# Reworking a minibinder against an archaeal hydrolase

The starting design is a 67-residue minibinder, modelled against a haloacid dehalogenase-like hydrolase from Archaea, or possibly one domain of it.

Target: MVYQNYIFDFGSTVADLTNGYRIAYTTAFQHFDMPFDVSKEKEYYGMPLDVLFSKYHRGCTCMYRDFVTMLMSTYDRNVIAGTTIYADAGRCIAMLHGIGCRLGIVSDSYEQHIHQILGEFGLGKMFSSVVGAERMALRRPHPYCLDLCLREMGSERTNTLVVSSNPKDIEMGRQAGWTPPSSTEEGR

Starting design: MEIELDEKEEYVLLYIDENGDLVIKIVSAEELKELVKKIKEKKGKKNVMLIAGPAKPKPGKTPVVKV

Backbone model:
């Protein structure tokens, strides 16, 4: 088998996080009198929260911290009930693990939430590494998290496939000249 | 899925078939284009886990596949 190792992005690749995010965002938007347009919801989820709040909140910016607190606490309460695993992804992961492949996750989501979701769906023990927002010292498309995940899996780049719908992962793979640090990075 | 393919290369294709089984094939670039199209048409493009990568990966590189 050519690829013995697989690293997945989590949101939109393995799990549908939309309902959990929608509950958290609609709750916070309603409380702070921010109009929620469902046709734009993916734009909301992709936006830095300070930019989002500044754009749609008409009140005092001093309320931003309360907005973030409500949004995050609402998401925490709804992460399990608001999340599903895509059927094809769950089967693929389980079958790849069953034939001896090593699996990892690299995601902008918090590792705590990823572990809770995976545990709920019986996939928690199938991953040798989960690298989330807590350990993302350099953001994608920089390969930092990829290499950290590989190290924890005991795996090499050559026989590992990254599976993702995230444009930053696609960009990481298309940067032929962007490789792990070598002796030449200091000249930049 | 938009894939930049080298017509001289072979590819590994992985997907879940209609029976829920994992299928793994080594295919030509032309076959890959045709199979990806057929699989997406059959499943209506919803929640399709379709994984493809070069059959001979290059040293020091990790292929990234858009799903």
């Amino acid at each position: 088998m050519v690829y013995q190792n697989y690293i997945f992005d989590f949101g939109s690749t393995v799990a549908d996080l939309t309902n959990g995010y929608r509950i958290a965002y609609t709750t916070a938007f309603q409380h702070f009198d921010m109009p929620f347009d469902v046709s734009k919801e993916k734009e909301y989820y992709g936006m830095p929260l300070d930019v989002l709040f500044s754009k749609y909140h008409r009140g005092c910016t001093c309320m931003y911290r309360d907005f973030v607190t409500m949004l995050m606490s609402t998401y925490d309460r709804n992460v399990i009930a608001g999340t599903t695993i895509y059927a094809d992804a769950g089967r693929c992961i389980a079958m790849l693990h069953g034939i001896g492949c090593r699996l990892g996750i690299v995601s902008d989501s918090y590792e705590q939430h990823i572990h809770q979701i995976l545990g709920e769906f019986g996939l928690g023990k199938m991953f040798s590494s989960v690298v989330g927002a807590e350990r993302m010292a350099l953001r994608r498309p920089h390969p930092y998290c990829l290499d950290l995940c590989l190290r924890e899996m005991g795996s090499e780049r050559t026989n590992t496939l990254v599976v993702s719908s995230n444009p930053k992962d696609i960009e990481m793979g298309r940067q032929a000249g962007w490789t792990p640090p070598s002796s030449t990075e200091e000249g930049r | 899925m938009e894939i930049e393919l080298d017509e001289k290369e072979e590819y590994v294709l992985l997907y879940i078939d209609e029976n829920g089984d994992l299928v793994i094939k080594i295919v030509s670039a032309e076959e890959l284009k045709e199979l990806v199209k057929k699989i997406k048409e059959k499943k209506g493009k919803k929640n399709v886990m379709l994984i493809a990568g070069p059959a001979k990966p290059k040293p020091g590189k990790t292929p990234v596949v858009k799903v």

The binder's last strand runs alongside a target strand, making backbone hydrogen bonds with the target's Val162 and Ser164. Nearby, the binder's Ile16, Leu22 and Met49 lie against the target helix spanning Asp88 to Leu96.

All structures and binding effects here come from computation, not measurement. Each candidate is built from the best design so far, the template, and compared with it.

## Isoleucine 16 to threonine, lysine 61 to glutamine

This pair is a predicted step back from the template. The binder's Ile16 rests on the target's Asp88, Arg91 and Cys92, and the smaller, more polar threonine loses Asp88. Gln61, like the lysine, only grazes the target. Reduced coverage of the helix may be the cause, though neither replacement is tested alone.

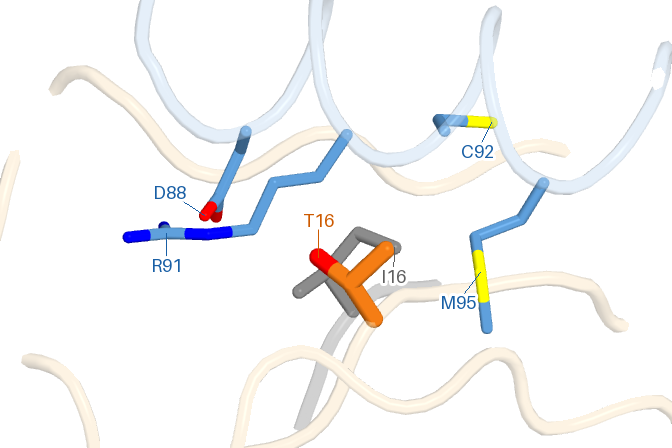
Isoleucine 16 to threonine near the target's Asp88, Arg91 and Cys92, with the old side chain gray, the new one orange and target residues blue. Dashes in these pictures mark polar contacts in a single prediction; a bond that most other predictions lack is treated as absent in the text.

## Asparagine 47 to isoleucine, methionine 49 to histidine

With these replacements, the modelled complex seems far more loosely bound, and no reliable pose emerges. The binder's Asn47 is peripheral, whereas Met49 nestles among the target's Phe8, Thr13, Asp88, Ala89 and Cys92. A polar ring may suit that largely nonpolar pocket poorly, but Ile47 could also contribute.

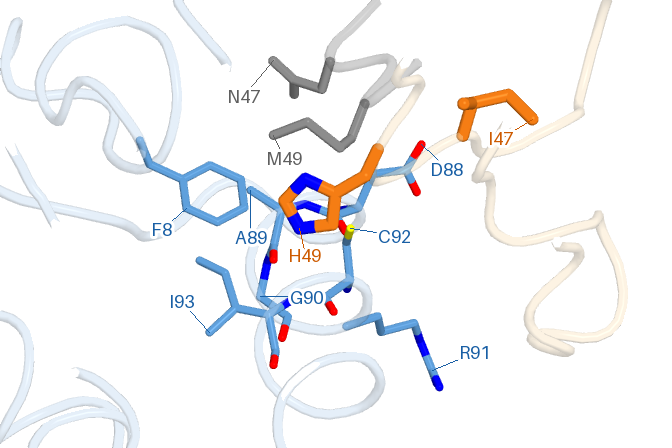
Methionine 49 to histidine and asparagine 47 to isoleucine, laid onto the template's pose near the target's Phe8, Asp88 and Cys92.

## Lysine 61 to glutamate

Taken on its own, this charge reversal appears neutral for predicted binding. The binder's Glu61 brushes the target's Arg157 and Arg174 without forming a salt bridge. Its neighbor Thr62 trades a hydrogen bond with the target's Arg157 for one with Gly173, so gains and losses may cancel. The template stays.

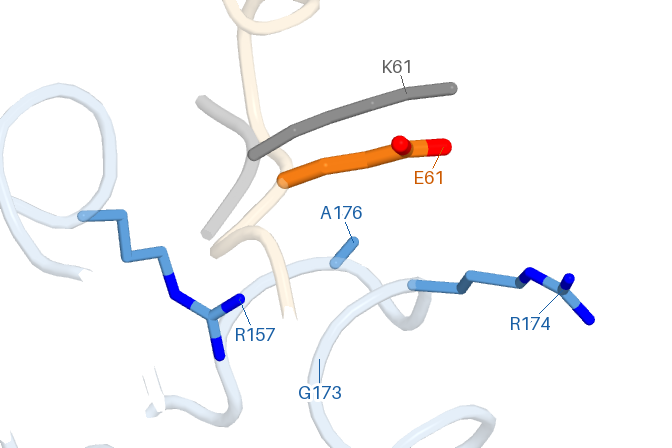
Lysine 61 to glutamate, with the target's Arg157, Gly173 and Arg174.

## Alanine 52 to leucine, valine 64 to alanine

If both replacements are made, the binder is expected to bind much worse, with no dependable pose. Its Val64 sits against the target's Val162, Asp169, Ile170 and Gly173, and alanine would probably leave a gap there. Ala52 hardly meets the target, though a bulkier leucine could add strain of its own.

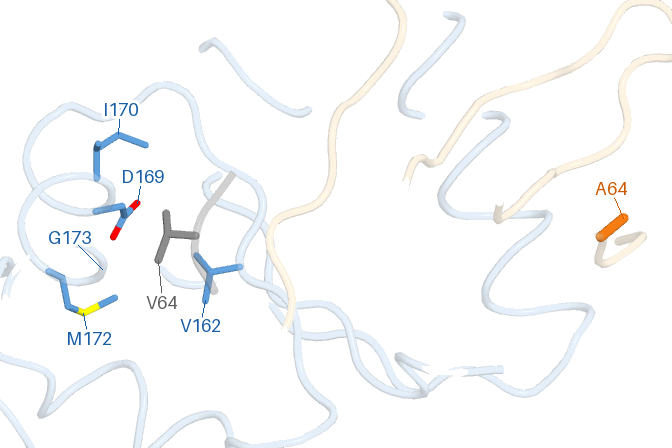
Valine 64 to alanine, laid onto the template's pose beside the target's Val162, Asp169 and Ile170.

## Leucine 22 to isoleucine

This candidate is predicted to bind less tightly than the template. The binder's Leu22 touches the target's Met95 and Leu96, while isoleucine keeps only Met95. The two side chains are equally large, so the position of the branch seems to matter.

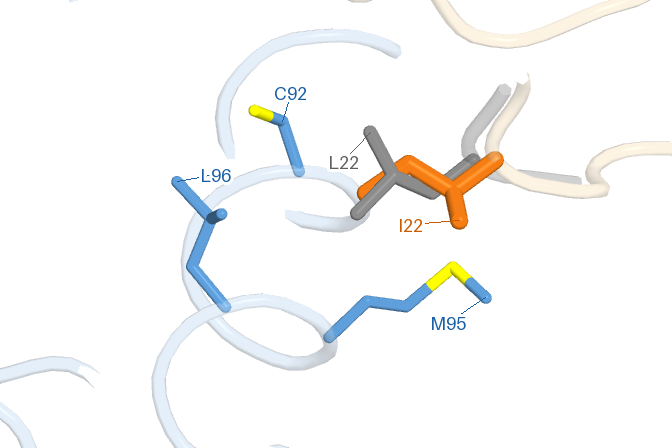
Leucine 22 to isoleucine, facing the target's Met95 and Leu96.

## Methionine 49 to isoleucine

Here the prediction is a large regression, with no convincing pose. Isoleucine is hydrophobic too, but branches next to the backbone. The binder's slender, flexible Met49 may thread between the target's Phe8, Thr13 and Cys92 in a way isoleucine cannot.

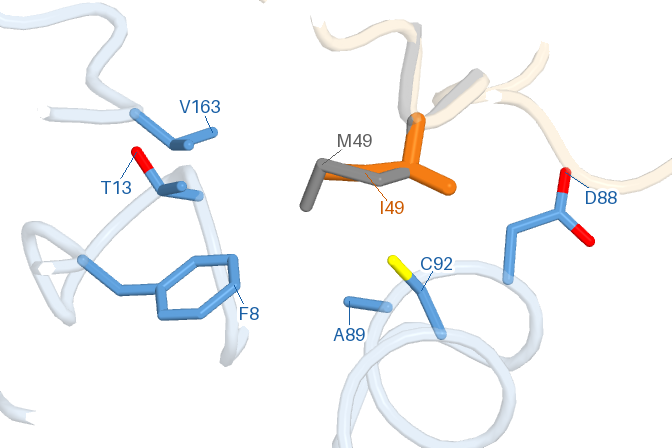
Methionine 49 to isoleucine, among the target's Phe8, Thr13, Ala89 and Cys92.

## Lysine 43 to arginine

With arginine, the modelled complex seems just as tightly bound. This residue in the binder's helix keeps its salt bridge to the target's Asp88, so either positive side chain appears to serve. The template retains lysine.

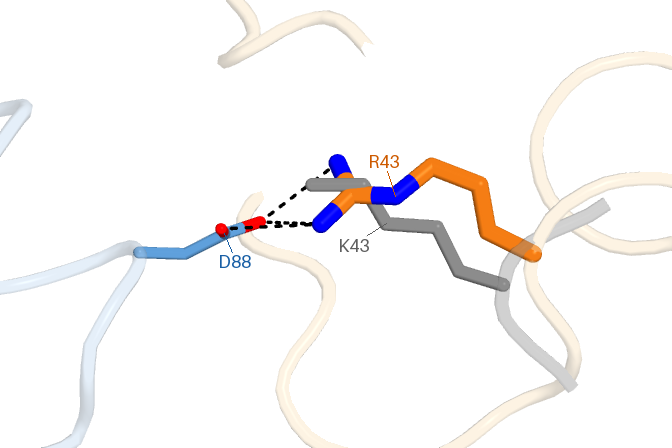
Lysine 43 to arginine, opposite the target's Asp88.

## Lysine 66 to isoleucine

By itself, this replacement appears to favor binding in the model. Lys66, on the binder's last strand, leans on the target's Ile170. Isoleucine keeps that contact and adds Ser164 and Ser165. A branched hydrophobic residue suits a strand and plausibly covers this patch more snugly. This candidate becomes the template.

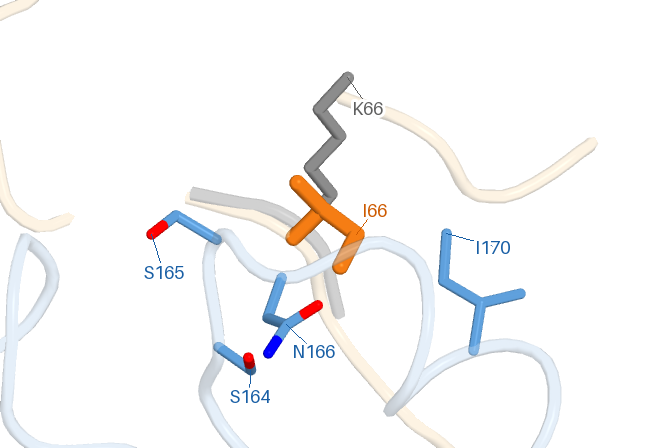
Lysine 66 to isoleucine, beside the target's Ser164, Ser165 and Ile170.

## Lysine 61 to glutamate, threonine 62 to valine

If these two are made, the binder is predicted to bind better. Its Glu61 now rests against the target's Arg174. Val62 keeps threonine's contacts with the target's Leu146, Arg157 and Thr160, while the hydrogen bond to Arg157 gives way to a backbone one with Gly173.

Swapping a hydroxyl for a methyl may suit the surroundings of Leu146. Glutamate alone was neutral on the earlier template, but valine is never tested alone, so the credit belongs to the pair. Both enter the template.

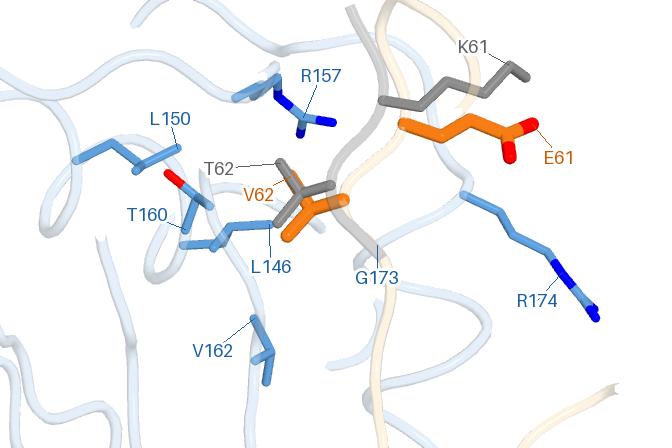
Threonine 62 to valine and lysine 61 to glutamate, with the target's Leu146, Arg157, Thr160 and Arg174.

## Valine 64 to glycine

This candidate is expected to bind far less tightly than the template. The binder's Val64 fits against the target's Val162, Asp169 and Ile170, whereas glycine makes only glancing contact. Removing the side chain likely both empties the site and loosens the strand.

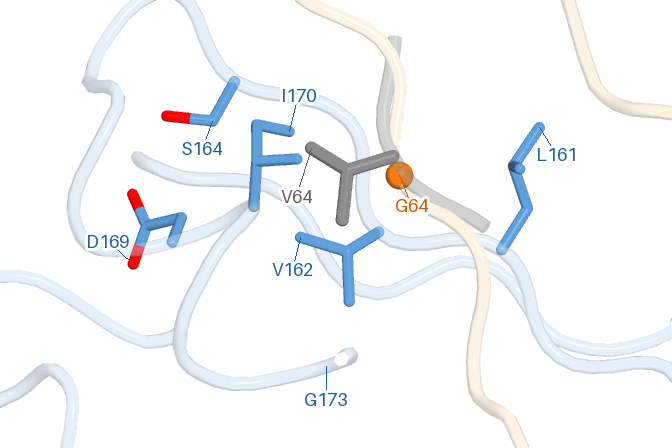
Valine 64 to glycine, near the target's Val162, Asp169 and Ile170.

## Alanine 52 to isoleucine

This replacement is a computed setback. Both side chains merely skim the target's Leu161, so local contacts do not explain it. Elsewhere, the binder's Glu4 loses the template's salt bridge to the target's Arg174, hinting at an indirect effect.

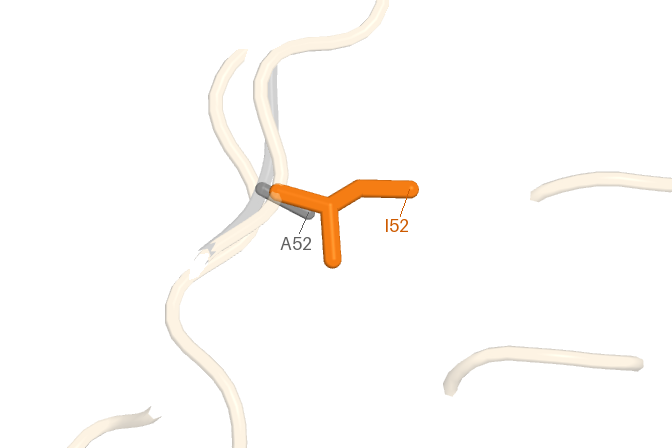
Alanine 52 to isoleucine, with no target residue close enough to draw.

## Leucine 22 to tryptophan

With tryptophan, the predicted complex seems more loosely bound. The ring reaches the target's Arg91 and Cys92 and keeps Met95, but gives up Leu96, as isoleucine did. The binder's Leu14 and Ile16 also lose contacts, suggesting that the bulk disturbs its neighbors.

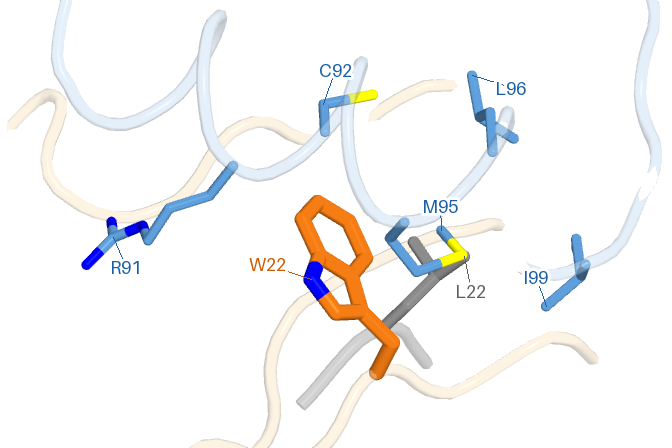
Leucine 22 to tryptophan, against the target's Arg91, Cys92, Met95 and Leu96.

## Leucine 22 to isoleucine, glutamate 61 to leucine

Taken together, these appear to disfavor binding strongly in the model. The binder's Ile22 again misses the target's Leu96, and Leu61 leaves the target's Arg174 for Gly177. Ile22 alone cost less on an earlier template, so losing the acid beside an arginine may add to the penalty.

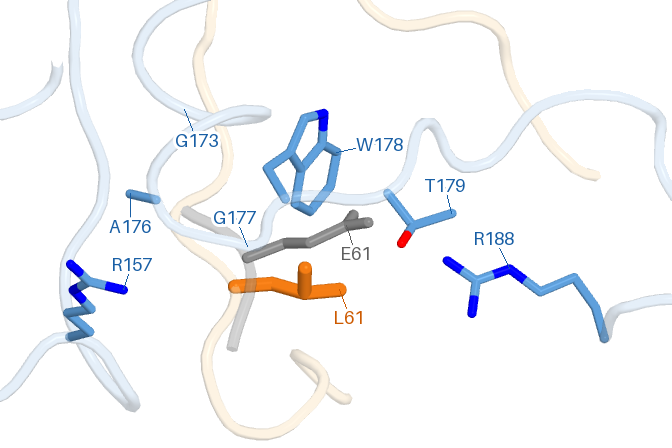
Glutamate 61 to leucine, near the target's Arg157, Gly173 and Gly177.

## Aspartate 21 to lysine, methionine 49 to tyrosine

If this pair is introduced, the binder is expected to bind worse. Its residue 21 scarcely reaches the target's Met95 either way. Tyr49 gains the target's Phe8 and a hydrogen bond to the Thr13 backbone, but loses Val163 and the backbone hydrogen bond to Asp88 that Met49 makes in this template. The rigid ring may fit awkwardly, although Lys21 cannot be excluded as a cause.

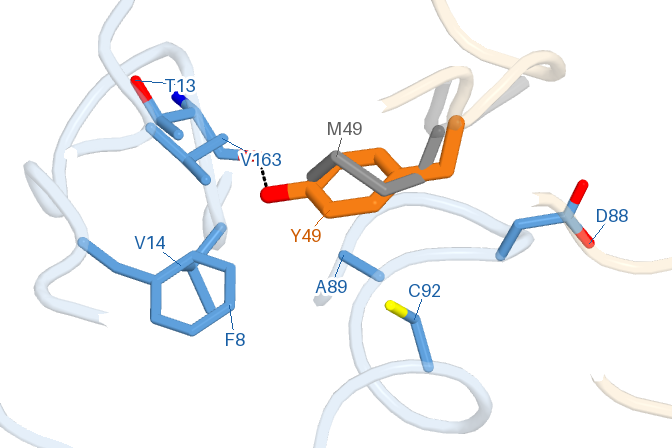
Methionine 49 to tyrosine, among the target's Phe8, Thr13, Asp88 and Val163.

## Methionine 49 to phenylalanine, valine 64 to methionine

This candidate is predicted to bind much less tightly than the template, and its pose shifts. Like tyrosine, the binder's Phe49 loses the target's Val163 and the hydrogen bond to Asp88. Met64 touches the same target residues as valine but is longer. Either could be pushing the binder out of position.

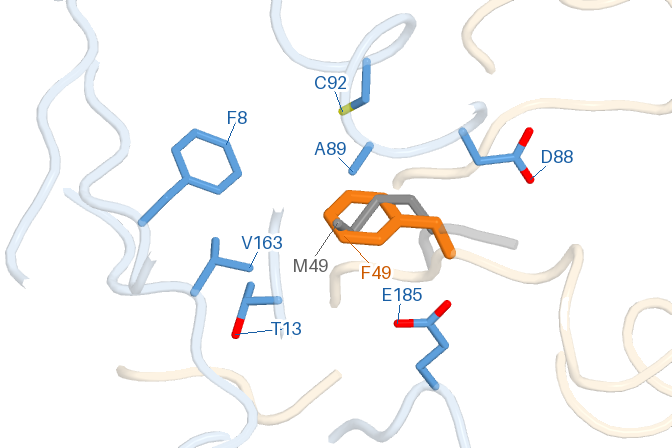
Methionine 49 to phenylalanine, with the target's Thr13, Asp88, Cys92 and Val163.

## Leucine 22 to tyrosine, valine 64 to leucine

The prediction for this pair is a steep decline, with no trustworthy pose. The binder's Leu22 normally meets the target's Met95 and Leu96, and its Val64 meets Val162, Asp169 and Ile170. Both replacements add bulk where shape seems important, and their effects cannot be separated.

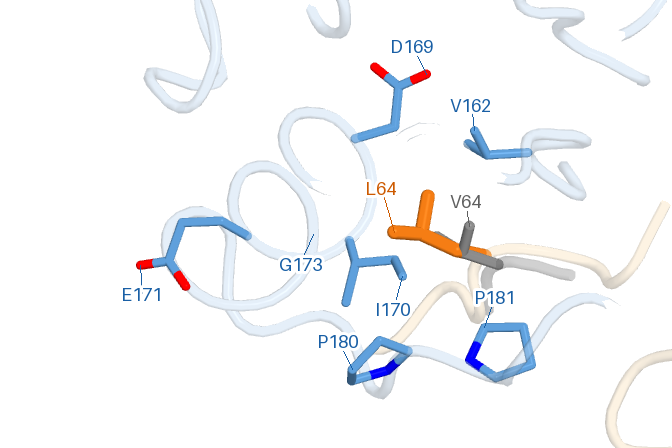
Valine 64 to leucine, laid onto the template's pose near the target's Val162, Asp169 and Ile170.

## Valine 48 to lysine

With lysine, the modelled complex seems more tightly bound. Val48, in a binder loop, only brushes the target's Asp88. Lys48 lies along the target's Tyr86, hydrogen-bonds to the backbone of its Ser12, and makes a backbone hydrogen bond to Asp88. A long chain with a polar tip probably reaches partners that valine cannot. This replacement is kept.

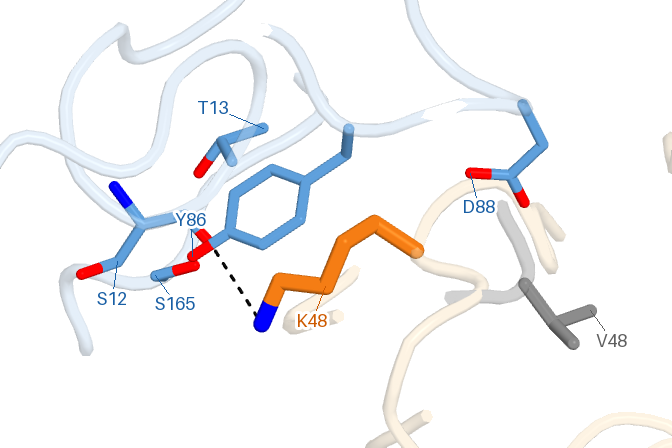
Valine 48 to lysine, with the target's Ser12, Tyr86 and Asp88.

## What the predictions favor

The last candidate is the best overall, carrying Lys48, Glu61, Val62 and Ile66. It is predicted to bind far better than the starting design, with a confidently modelled interface.

Final design: MEIELDEKEEYVLLYIDENGDLVIKIVSAEELKELVKKIKEKKGKKNKMLIAGPAKPKPGEVPVVIV

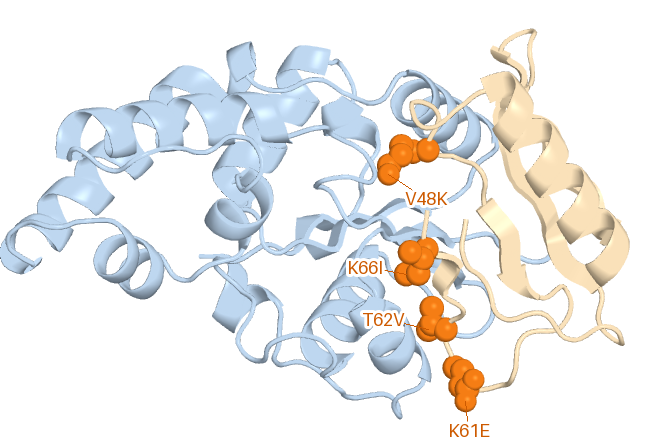
The final complex, with the target pale blue, the binder pale orange and the side chains that differ from the start as orange spheres.

Against this target, the predictions favor a binder strand that pairs with the target's Val162 and Ser164 and presents branched hydrophobic side chains: valine at binder position 64 and isoleucine at 66. Just before that strand, they favor Glu61 and Val62 together, near the target's Arg174 and Leu146.

Along the target's helix, they favor flexible methionine at binder position 49, leucine at 22 to span the target's Met95 and Leu96, and probably isoleucine at 16. Lysine at binder position 48 adds polar contacts, and either lysine or arginine suits 43.

They argue against shrinking the binder's Val64, putting isoleucine at 22 or 49, and adding bulk at 22 or 52. Rings at 49 and larger residues at 64 also look unfavorable, though that evidence comes only from paired replacements. At these packed sites, the right shape appears to matter more than extra hydrophobic bulk.